# Editing an antibody Fv against a Kibdelosporangium YbaB/EbfC protein

A surface rich in arginine, glutamine and threonine poses a chemical problem: its polar groups are already well served by water, and a binder must compensate for the water it displaces. The site addressed here, on a YbaB/EbfC DNA-binding family protein from Kibdelosporangium, mixed such groups with exposed backbone and small nonpolar patches. All structures and outcomes below were computed with a structural model, so they are plausible predictions that no experiment has checked.

Target sequence: MSPSLDDLAALHRRVAEISVSVTAPRKIVTVTVGQHGQITDLQFPSSAYLGLTPADLATTVMRTLRQAQAQARERVATLLAPVVPPHFDLTGPLPVETDEPDESGIFRKLIS

Starting Fv: VH: EVQLVESGGGLVQPGGSLRLSCAASGFDISVHFMHWVRQAPGKGLEWVASIRPVFDLISYADSVKGRFTISADTSKNTAYLQMNSLRAEDTAVYYCARETLNGFAYWGQGTLVTVSS VL: DIQMTQSPSSLSASVGDRVTITCRASQSIDTWLAWYQQKPGKAPKLLIYSASTLQSGVPSRFSGSRSGTDFTLTISSLQPEDFATYYCQQIQEPPTTFGQGTKVEIK

Here is the predicted structure of the unmutated complex.
Amino acid sequence: MSPSLDDLAALHRRVAEISVSVTAPRKIVTVTVGQHGQITDLQFPSSAYLGLTPADLATTVMRTLRQAQAQARERVATLLAPVVPPHFDLTGPLPVETDEPDESGIFRKLIS
Amino acid sequence: EVQLVESGGGLVQPGGSLRLSCAASGFDISVHFMHWVRQAPGKGLEWVASIRPVFDLISYADSVKGRFTISADTSKNTAYLQMNSLRAEDTAVYYCARETLNGFAYWGQGTLVTVSS
Amino acid sequence: DIQMTQSPSSLSASVGDRVTITCRASQSIDTWLAWYQQKPGKAPKLLIYSASTLQSGVPSRFSGSRSGTDFTLTISSLQPEDFATYYCQQIQEPPTTFGQGTKVEIK
Repeated sequence: MSPSLDDLAALHRRVAEISVSVTAPRKIVTVTVGQHGQITDLQFPSSAYLGLTPADLATTVMRTLRQAQAQARERVATLLAPVVPPHFDLTGPLPVETDEPDESGIFRKLIS
Repeated sequence: EVQLVESGGGLVQPGGSLRLSCAASGFDISVHFMHWVRQAPGKGLEWVASIRPVFDLISYADSVKGRFTISADTSKNTAYLQMNSLRAEDTAVYYCARETLNGFAYWGQGTLVTVSS
Repeated sequence: DIQMTQSPSSLSASVGDRVTITCRASQSIDTWLAWYQQKPGKAPKLLIYSASTLQSGVPSRFSGSRSGTDFTLTISSLQPEDFATYYCQQIQEPPTTFGQGTKVEIK
């Protein structure tokens, strides 16, 4: 069954609302990202980070960020799966429109 | 090159004591979580204890708490496991491992501890 | 404490077979799970970290996945050198507990 324009608009809003938080082991850092993998928050939930060197802390932040981005990509792919042609790959890097603040580039591809 | 070499294993009677050493090279143990993991003959891996010498961050498995003491001498780049009040169930190969941010990427080859009458 | 329930405890398979090993965590560990391979008389070797990321130097036939608290290690085409025991480990918090292991035997 083909999705309606109202269905696609509702889906676009749900994707735009995606927010993924990942907390590193030992609760060192929590990183939150949106639907494009953009950082929306970075928190140190306790003083645990004081047990790391600056280099290890930076690495921990970066690995936590990459995990959050991967989970956001997966959540976007899951939401879009029902309306996507069978061979369209949603698990890879998302196409990003340079002037778009959200996932509208993906939706343009879907309705074209 | 990262290397970990365990030593100090041997045969000991129940109730006895033994000190294991994990000599590290190729990195500074002071800023890493160092772990002891043991494996009884024919059995699985059991985590025993960990230390990060900076800030002296120490944890133990319940099965060894109060009997084993993990420590480090950063000037010798060596971690230790003092094992007291040894029991037959402590018989195992004892591995030293270095935690990386991804998991235990570096392991020694192990030292055998046998607790037997 | 977080318990890791690993299954099966052993399996036999032929070269070329697809092999699947599972671990279940008793509570959420996010993606902070590692998989290890251990051959007789050797120390464990890290295969996969963060549930699905392949350690450097590990063949691409190994893969990992997560669904909630269920984690899976897959060997897509078993090779003779894959005869070993496999362990999962949660690394979210101490005690950083291991699963009981899965012995993979080659027919």

Residues were numbered sequentially along each chain, without an antibody numbering scheme. At the start, heavy-chain F33 and E99 and the backbone of light-chain Q92 met target R26, while light-chain W32 lay along the residues just before it. Other residues in CDR-H2, CDR-H3 and CDR-L1 reached the largely helical stretch from target L50 to Q71. A script made each variant from the best design so far, called the incumbent, against which it was then judged.

## Heavy-chain N102R

Heavy-chain N102R, in CDR-H3, made the modelled interaction weaker. The asparagine had formed a hydrogen bond with target R63, and the variant could not be placed reliably on the target. Bringing another positive side chain close to R63 was a plausible cause. The starting design remained the incumbent.

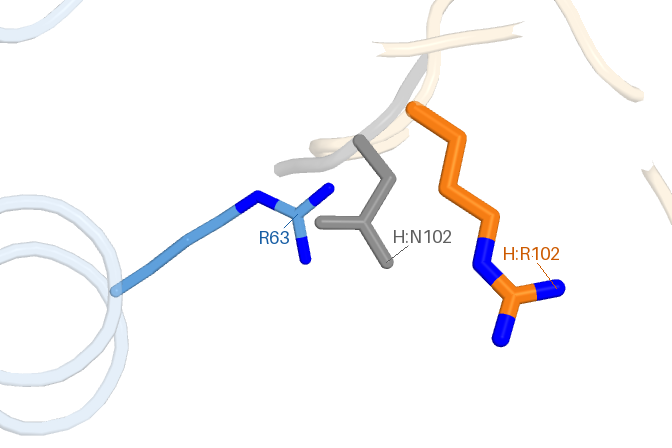
Heavy-chain N102R beside target R63, with the old side chain in gray, the new one in orange and the target in blue. Only one of the repeated predictions is pictured each time, with dashes for its possible hydrogen bonds; some don't hold up in repeat predictions, and the text doesn't count them.

## Light-chain W32D

Predicted affinity fell sharply with light-chain W32D in CDR-L1. The tryptophan had hydrogen-bonded to the backbone of target T23 and rested against A24, P25 and Q67. No dependable binding geometry emerged for the variant, perhaps because aspartate offers neither the broad face of an indole nor its hydrogen-bond donor. The edit was dropped.

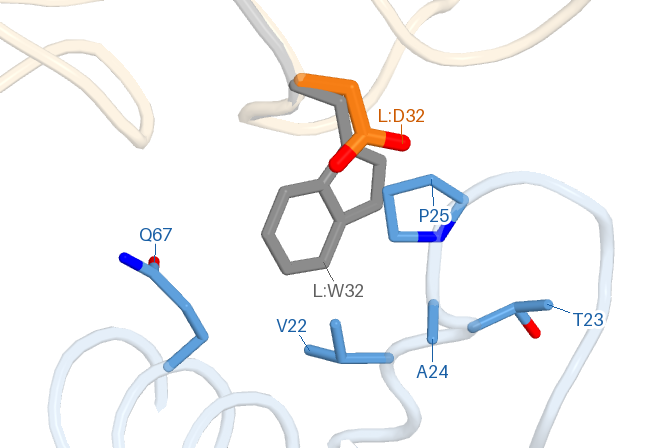
Light-chain W32D, overlaid on the earlier design's pose, with target V22, T23, A24, P25 and Q67.

## Light-chain D30T

Light-chain D30T, also in CDR-L1, left predicted affinity about where it was. The aspartate's hydrogen bond to target Q71 disappeared, and threonine only grazed V22 and Q71. Either that bond was worth little, or shedding the charge offset its loss. The incumbent stood.

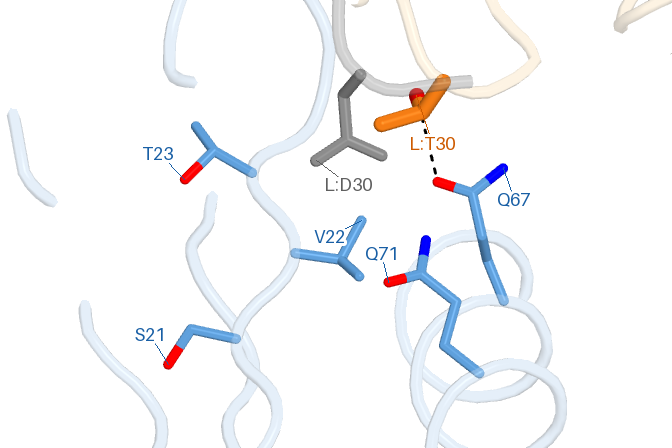
Light-chain D30T with target S21, V22, T23, Q67 and Q71.

## Heavy-chain V31D

The variant carrying heavy-chain V31D, in CDR-H1, was level with the incumbent by the score. Valine had made only glancing contact with target T53, whereas aspartate settled against it. Closer contact at this edge of the site brought no evident benefit, and valine was retained.

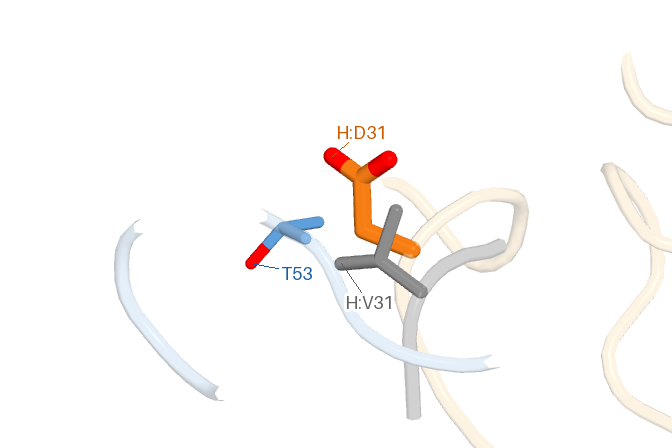
Heavy-chain V31D next to target T53.

## Heavy-chain F33L

With heavy-chain F33L in CDR-H1, the modelled interaction became much weaker. Phenylalanine had lain against target R26, and with leucine the arrangement of the complex was uncertain. An aromatic face can attract an arginine's positive charge through a cation–π interaction, which leucine cannot supply despite being hydrophobic. That difference may have accounted for the loss, and the edit was discarded.

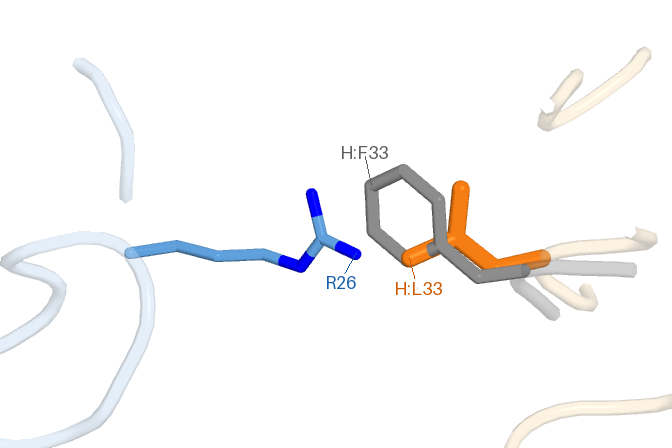
Heavy-chain F33L beside target R26.

## Heavy-chain H35W

Heavy-chain H35W, in CDR-H1, produced no appreciable change in predicted affinity. Both side chains only brushed target R26. Elsewhere, heavy-chain R52 gained a salt bridge to target D56, heavy-chain L101 came against target R63, and heavy-chain F55 exchanged contact with target L50 for L52. These rearrangements yielded no net advantage, so histidine stayed.

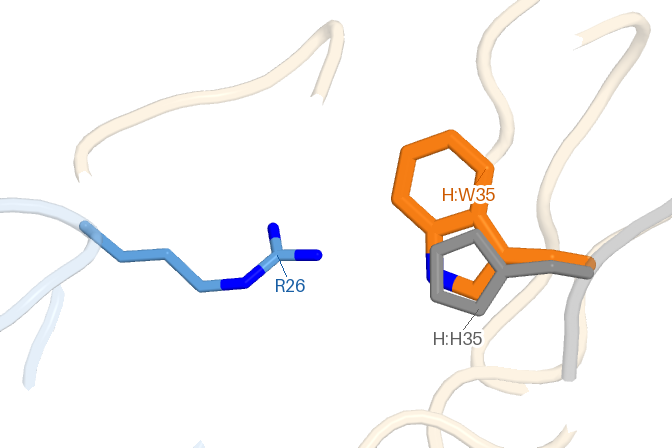
Heavy-chain H35W near target R26, with the old binder superimposed on the new pose.

## Heavy-chain F33D

The heavy-chain F33D variant was far inferior by the score. The ring that had met target R26 was gone, and no trustworthy placement of the binder was found. Aspartate can pair with arginine, but R26 already had a salt bridge to heavy-chain E99 in the incumbent. Another acid was apparently no substitute for the aromatic surface, and it was not kept.

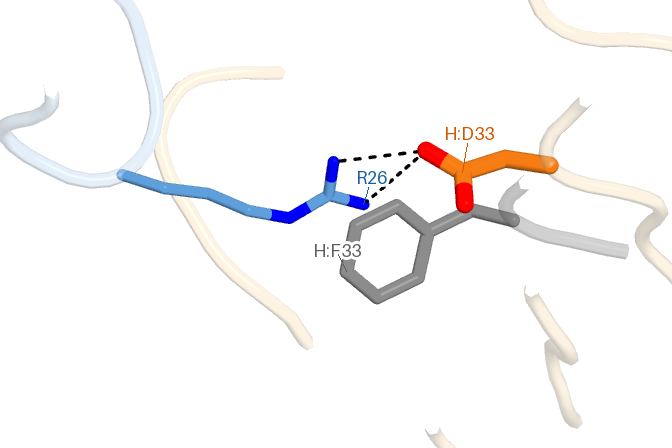
Heavy-chain F33D with target R26.

## Heavy-chain F33T

Heavy-chain F33T caused a large fall in predicted affinity. Where phenylalanine had supported target R26, the small, polar threonine left the binding geometry unresolved. Aliphatic, acidic and hydroxyl-bearing replacements had now fared alike, suggesting that the ring's size or aromatic character mattered. Phenylalanine stayed in place.

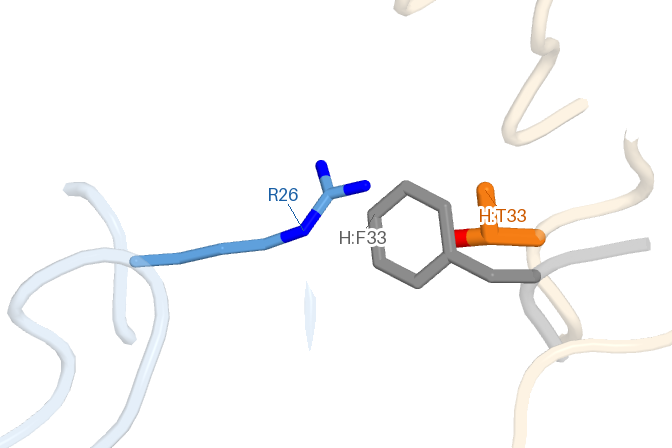
Heavy-chain F33T alongside target R26.

## Light-chain W32L

The modelled interaction grew much weaker with light-chain W32L. Tryptophan's contacts with target T23, A24, P25 and Q67 gave way to a complex too uncertain to interpret. Leucine preserved nonpolar character but, like aspartate, lacked the flat ring and its NH group. Hydrophobicity alone therefore seemed insufficient, and the incumbent kept its tryptophan.

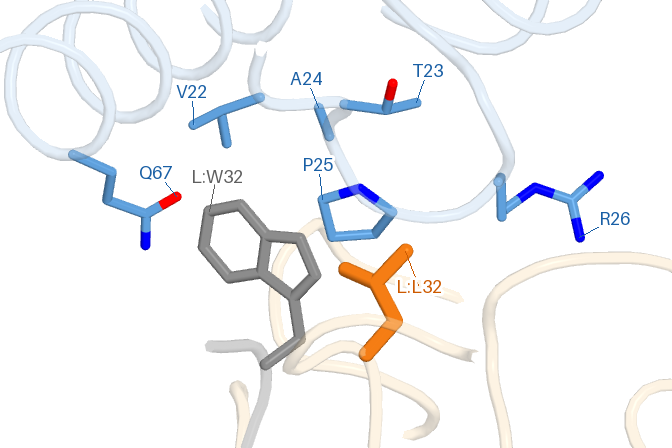
Light-chain W32L with target V22, T23, A24, P25, R26 and Q67.

## Light-chain D30N

Predicted affinity rose sharply with light-chain D30N. Asparagine preserved the hydrogen bond to target Q71 and added contact with the nonpolar V22. A neutral amide is generally cheaper to withdraw from water than a carboxylate of similar shape. Since threonine had removed the charge but lost the bond, with no gain, the benefit probably came from combining neutrality with hydrogen bonding. This variant became the incumbent.

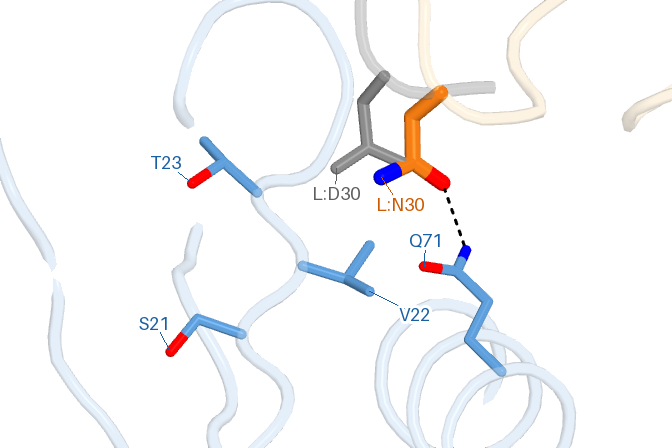
Light-chain D30N with target S21, V22, T23 and Q71.

## Heavy-chain N102Y

Heavy-chain N102Y proved far inferior to the new incumbent by the score. Tyrosine leaned against target R63 without reproducing the asparagine's hydrogen bond, and light-chain N30 lost contact with target V22. Together with the arginine variant, this suggested that the position suited a compact hydrogen-bond partner better than a large side chain. The edit was set aside.

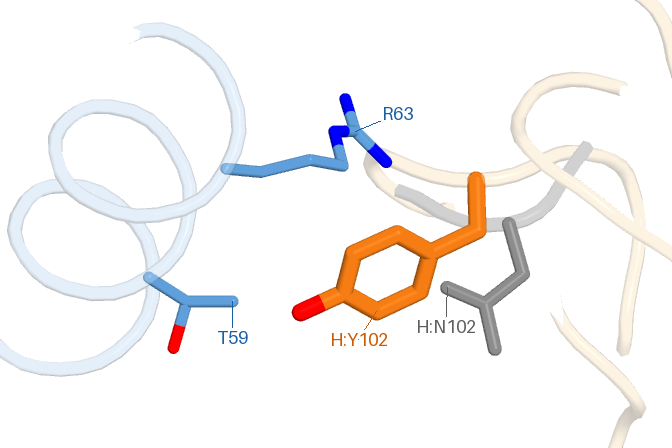
Heavy-chain N102Y near target T59 and R63.

## Light-chain I91V

Light-chain I91V, in CDR-L3, left the modelled interaction essentially as strong as before. Isoleucine and valine each made only marginal contact with target P25, so shortening the side chain probably removed little from the interface. Isoleucine was retained.

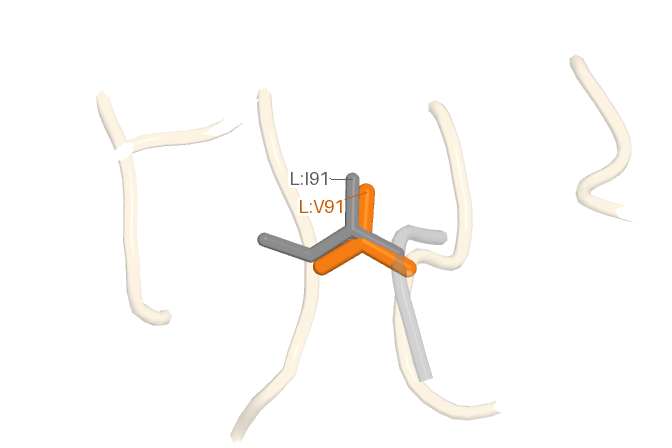
Light-chain I91V, with no target residue close enough to be drawn.

## Heavy-chain L101H

With heavy-chain L101H in CDR-H3, predicted affinity fell steeply. In the incumbent, leucine rested against target D56 and T59, and its backbone hydrogen-bonded to R63. Histidine instead hydrogen-bonded to D56 and lay against T59, T60 and R63. Heavy-chain V31 gained contact with target T53, and heavy-chain R52 reached target L52 and formed a salt bridge with D56, while light-chain N30 lost target V22.

The cost may have come from losing the backbone bond or from partly burying a polar ring. The new contacts did not compensate, and leucine stayed.

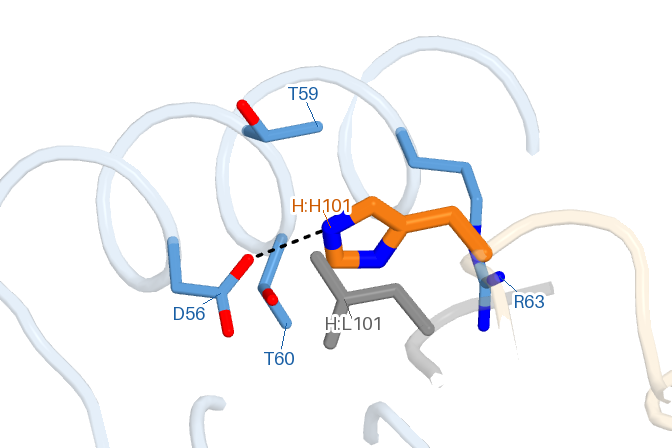
Heavy-chain L101H with target D56, T59, T60 and R63.

## Heavy-chain R52Y

Heavy-chain R52Y, in CDR-H2, made the modelled interaction far weaker. Arginine had lain against target G51 and hydrogen-bonded to its backbone, whereas the variant had no well-defined binding mode. Glycine leaves its backbone accessible, and a long, flexible donor may have reached it in a way that a rigid phenol could not. The incumbent was unchanged.

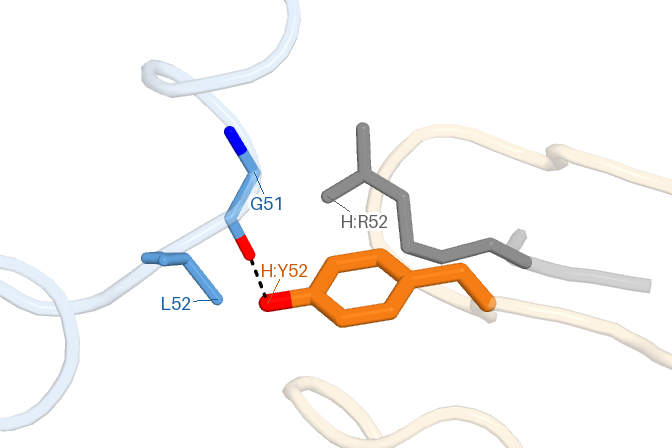
Heavy-chain R52Y beside target G51 and L52.

## Light-chain T31I

The variant with light-chain T31I, in CDR-L1, was superior by the score. Threonine had both touched target Q67 and hydrogen-bonded to it, and isoleucine kept only the packing. Light-chain N30 also lost contact with target V22, as did light-chain W32 with target Q67.

These losses did not explain the improvement, although a larger nonpolar side chain may have fitted the methylene groups of Q67 better. The variant became the incumbent, carrying both light-chain D30N and T31I.

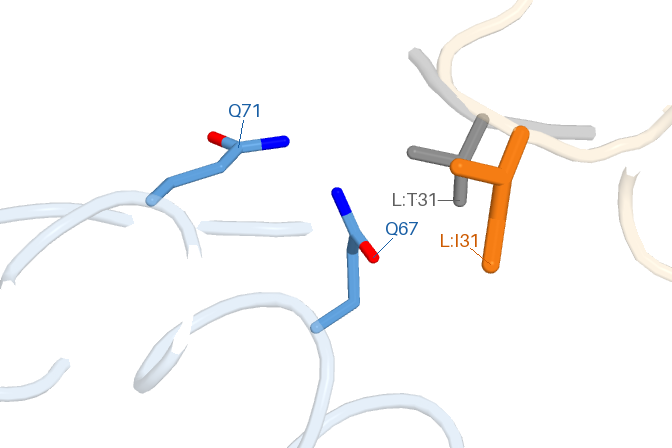
Light-chain T31I with target Q67 and Q71.

## Heavy-chain L101H in the light-chain T31I background

Heavy-chain L101H, applied to the updated incumbent, again brought a large fall in predicted affinity. Histidine sat against target T59 and R63, but leucine's contact with D56 and its backbone hydrogen bond to R63 were lost. Heavy-chain R52 gained a salt bridge to target D56, and heavy-chain F55 gained contact with target G51. The backbone bond had vanished in both backgrounds, which supported the inference that it mattered. The edit was not carried forward.

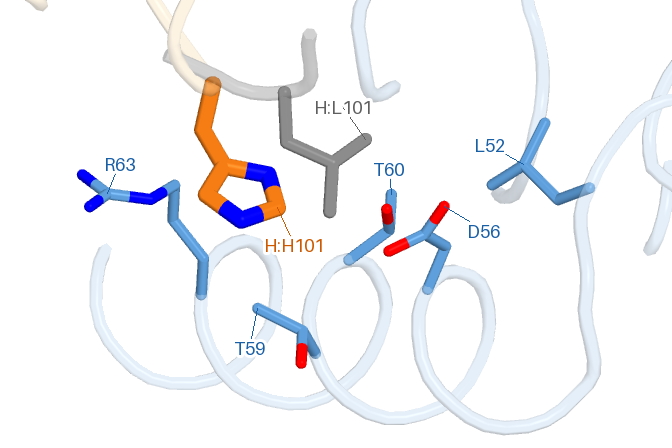
Heavy-chain L101H with target L52, D56, T59, T60 and R63.

## Heavy-chain F55N

Predicted affinity held roughly steady after heavy-chain F55N in CDR-H2. Phenylalanine had rested on target L50, while asparagine found no consistent partner, and heavy-chain R52 lost its hydrogen bond to the backbone of target G51. Neither contact therefore seemed essential, so loss of that bond alone was unlikely to explain the earlier heavy-chain R52Y result. The incumbent stood.

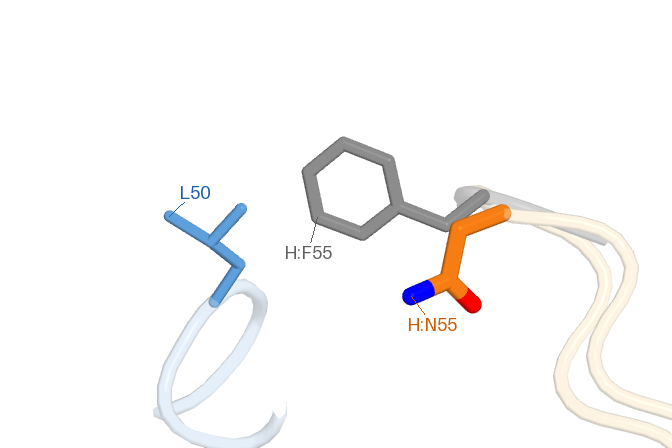
Heavy-chain F55N near target L50.

## Light-chain Q92T

Light-chain Q92T, in CDR-L3, was about equal to the incumbent by the score. Glutamine and threonine made the same hydrogen bond from their own backbone to that of target R26. A contact between main chains can survive a change of side chain, which probably explained the tolerance. Glutamine was retained.

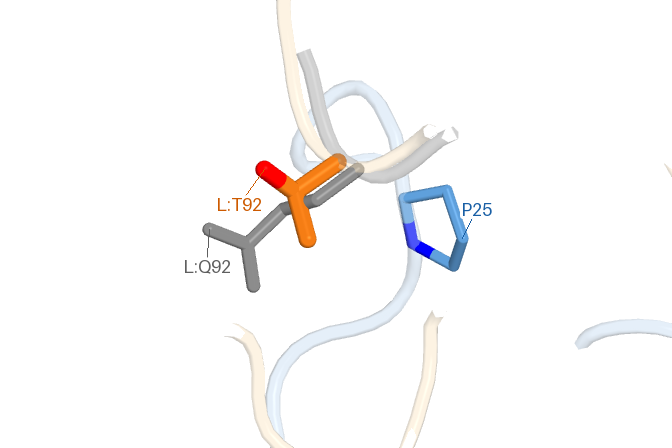
Light-chain Q92T beside target P25.

## The design with light-chain D30N and T31I

The best design overall carried light-chain D30N and T31I with an unchanged heavy chain. Its predicted affinity was far above that of the start, although the modelled interface was only moderately confident.

Final Fv: VH: EVQLVESGGGLVQPGGSLRLSCAASGFDISVHFMHWVRQAPGKGLEWVASIRPVFDLISYADSVKGRFTISADTSKNTAYLQMNSLRAEDTAVYYCARETLNGFAYWGQGTLVTVSS VL: DIQMTQSPSSLSASVGDRVTITCRASQSINIWLAWYQQKPGKAPKLLIYSASTLQSGVPSRFSGSRSGTDFTLTISSLQPEDFATYYCQQIQEPPTTFGQGTKVEIK

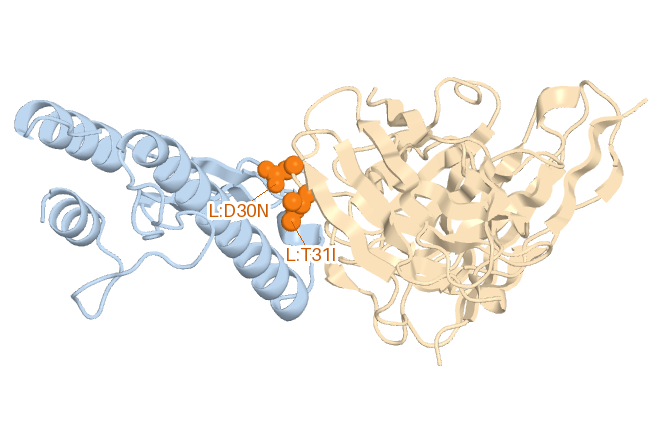
The whole final complex, with the target in pale blue, the binder in pale orange and the side chains from light-chain D30N and T31I as orange spheres.

## What the predictions favored at this site

Around target T23 to R26, the predictions favored large aromatic side chains. Light-chain W32 covered target A24 and P25 while bonding to the T23 backbone, and heavy-chain F33 lay against target R26. Every smaller, nonaromatic replacement tried was very costly. Heavy-chain E99 supplied a salt bridge to the same arginine, but its contribution was never tested.

Along the helical surface, the preferred partners were a neutral amide at light-chain 30 for target Q71, a nonpolar isoleucine at light-chain 31 for target Q67, leucine at heavy-chain 101 for target D56 and T59, and a compact asparagine at heavy-chain 102 for target R63. In the final model, R63 also met the backbone of heavy-chain L101 and the untested framework residue light-chain Y49. Near target G51, arginine was strongly preferred to tyrosine at heavy-chain 52. The edits tried at heavy-chain 31, 35 and 55 and light-chain 91 and 92 made little difference.

The predictions argued against removing the rings of light-chain W32 and heavy-chain F33, enlarging heavy-chain N102, or placing histidine at heavy-chain 101. Extra contacts alone were a poor guide to predicted affinity. What the predictions favored was keeping the aromatic and CDR-H3 contacts intact while making CDR-L1 less charged and more hydrophobic, with its hydrogen bond to target Q71 preserved.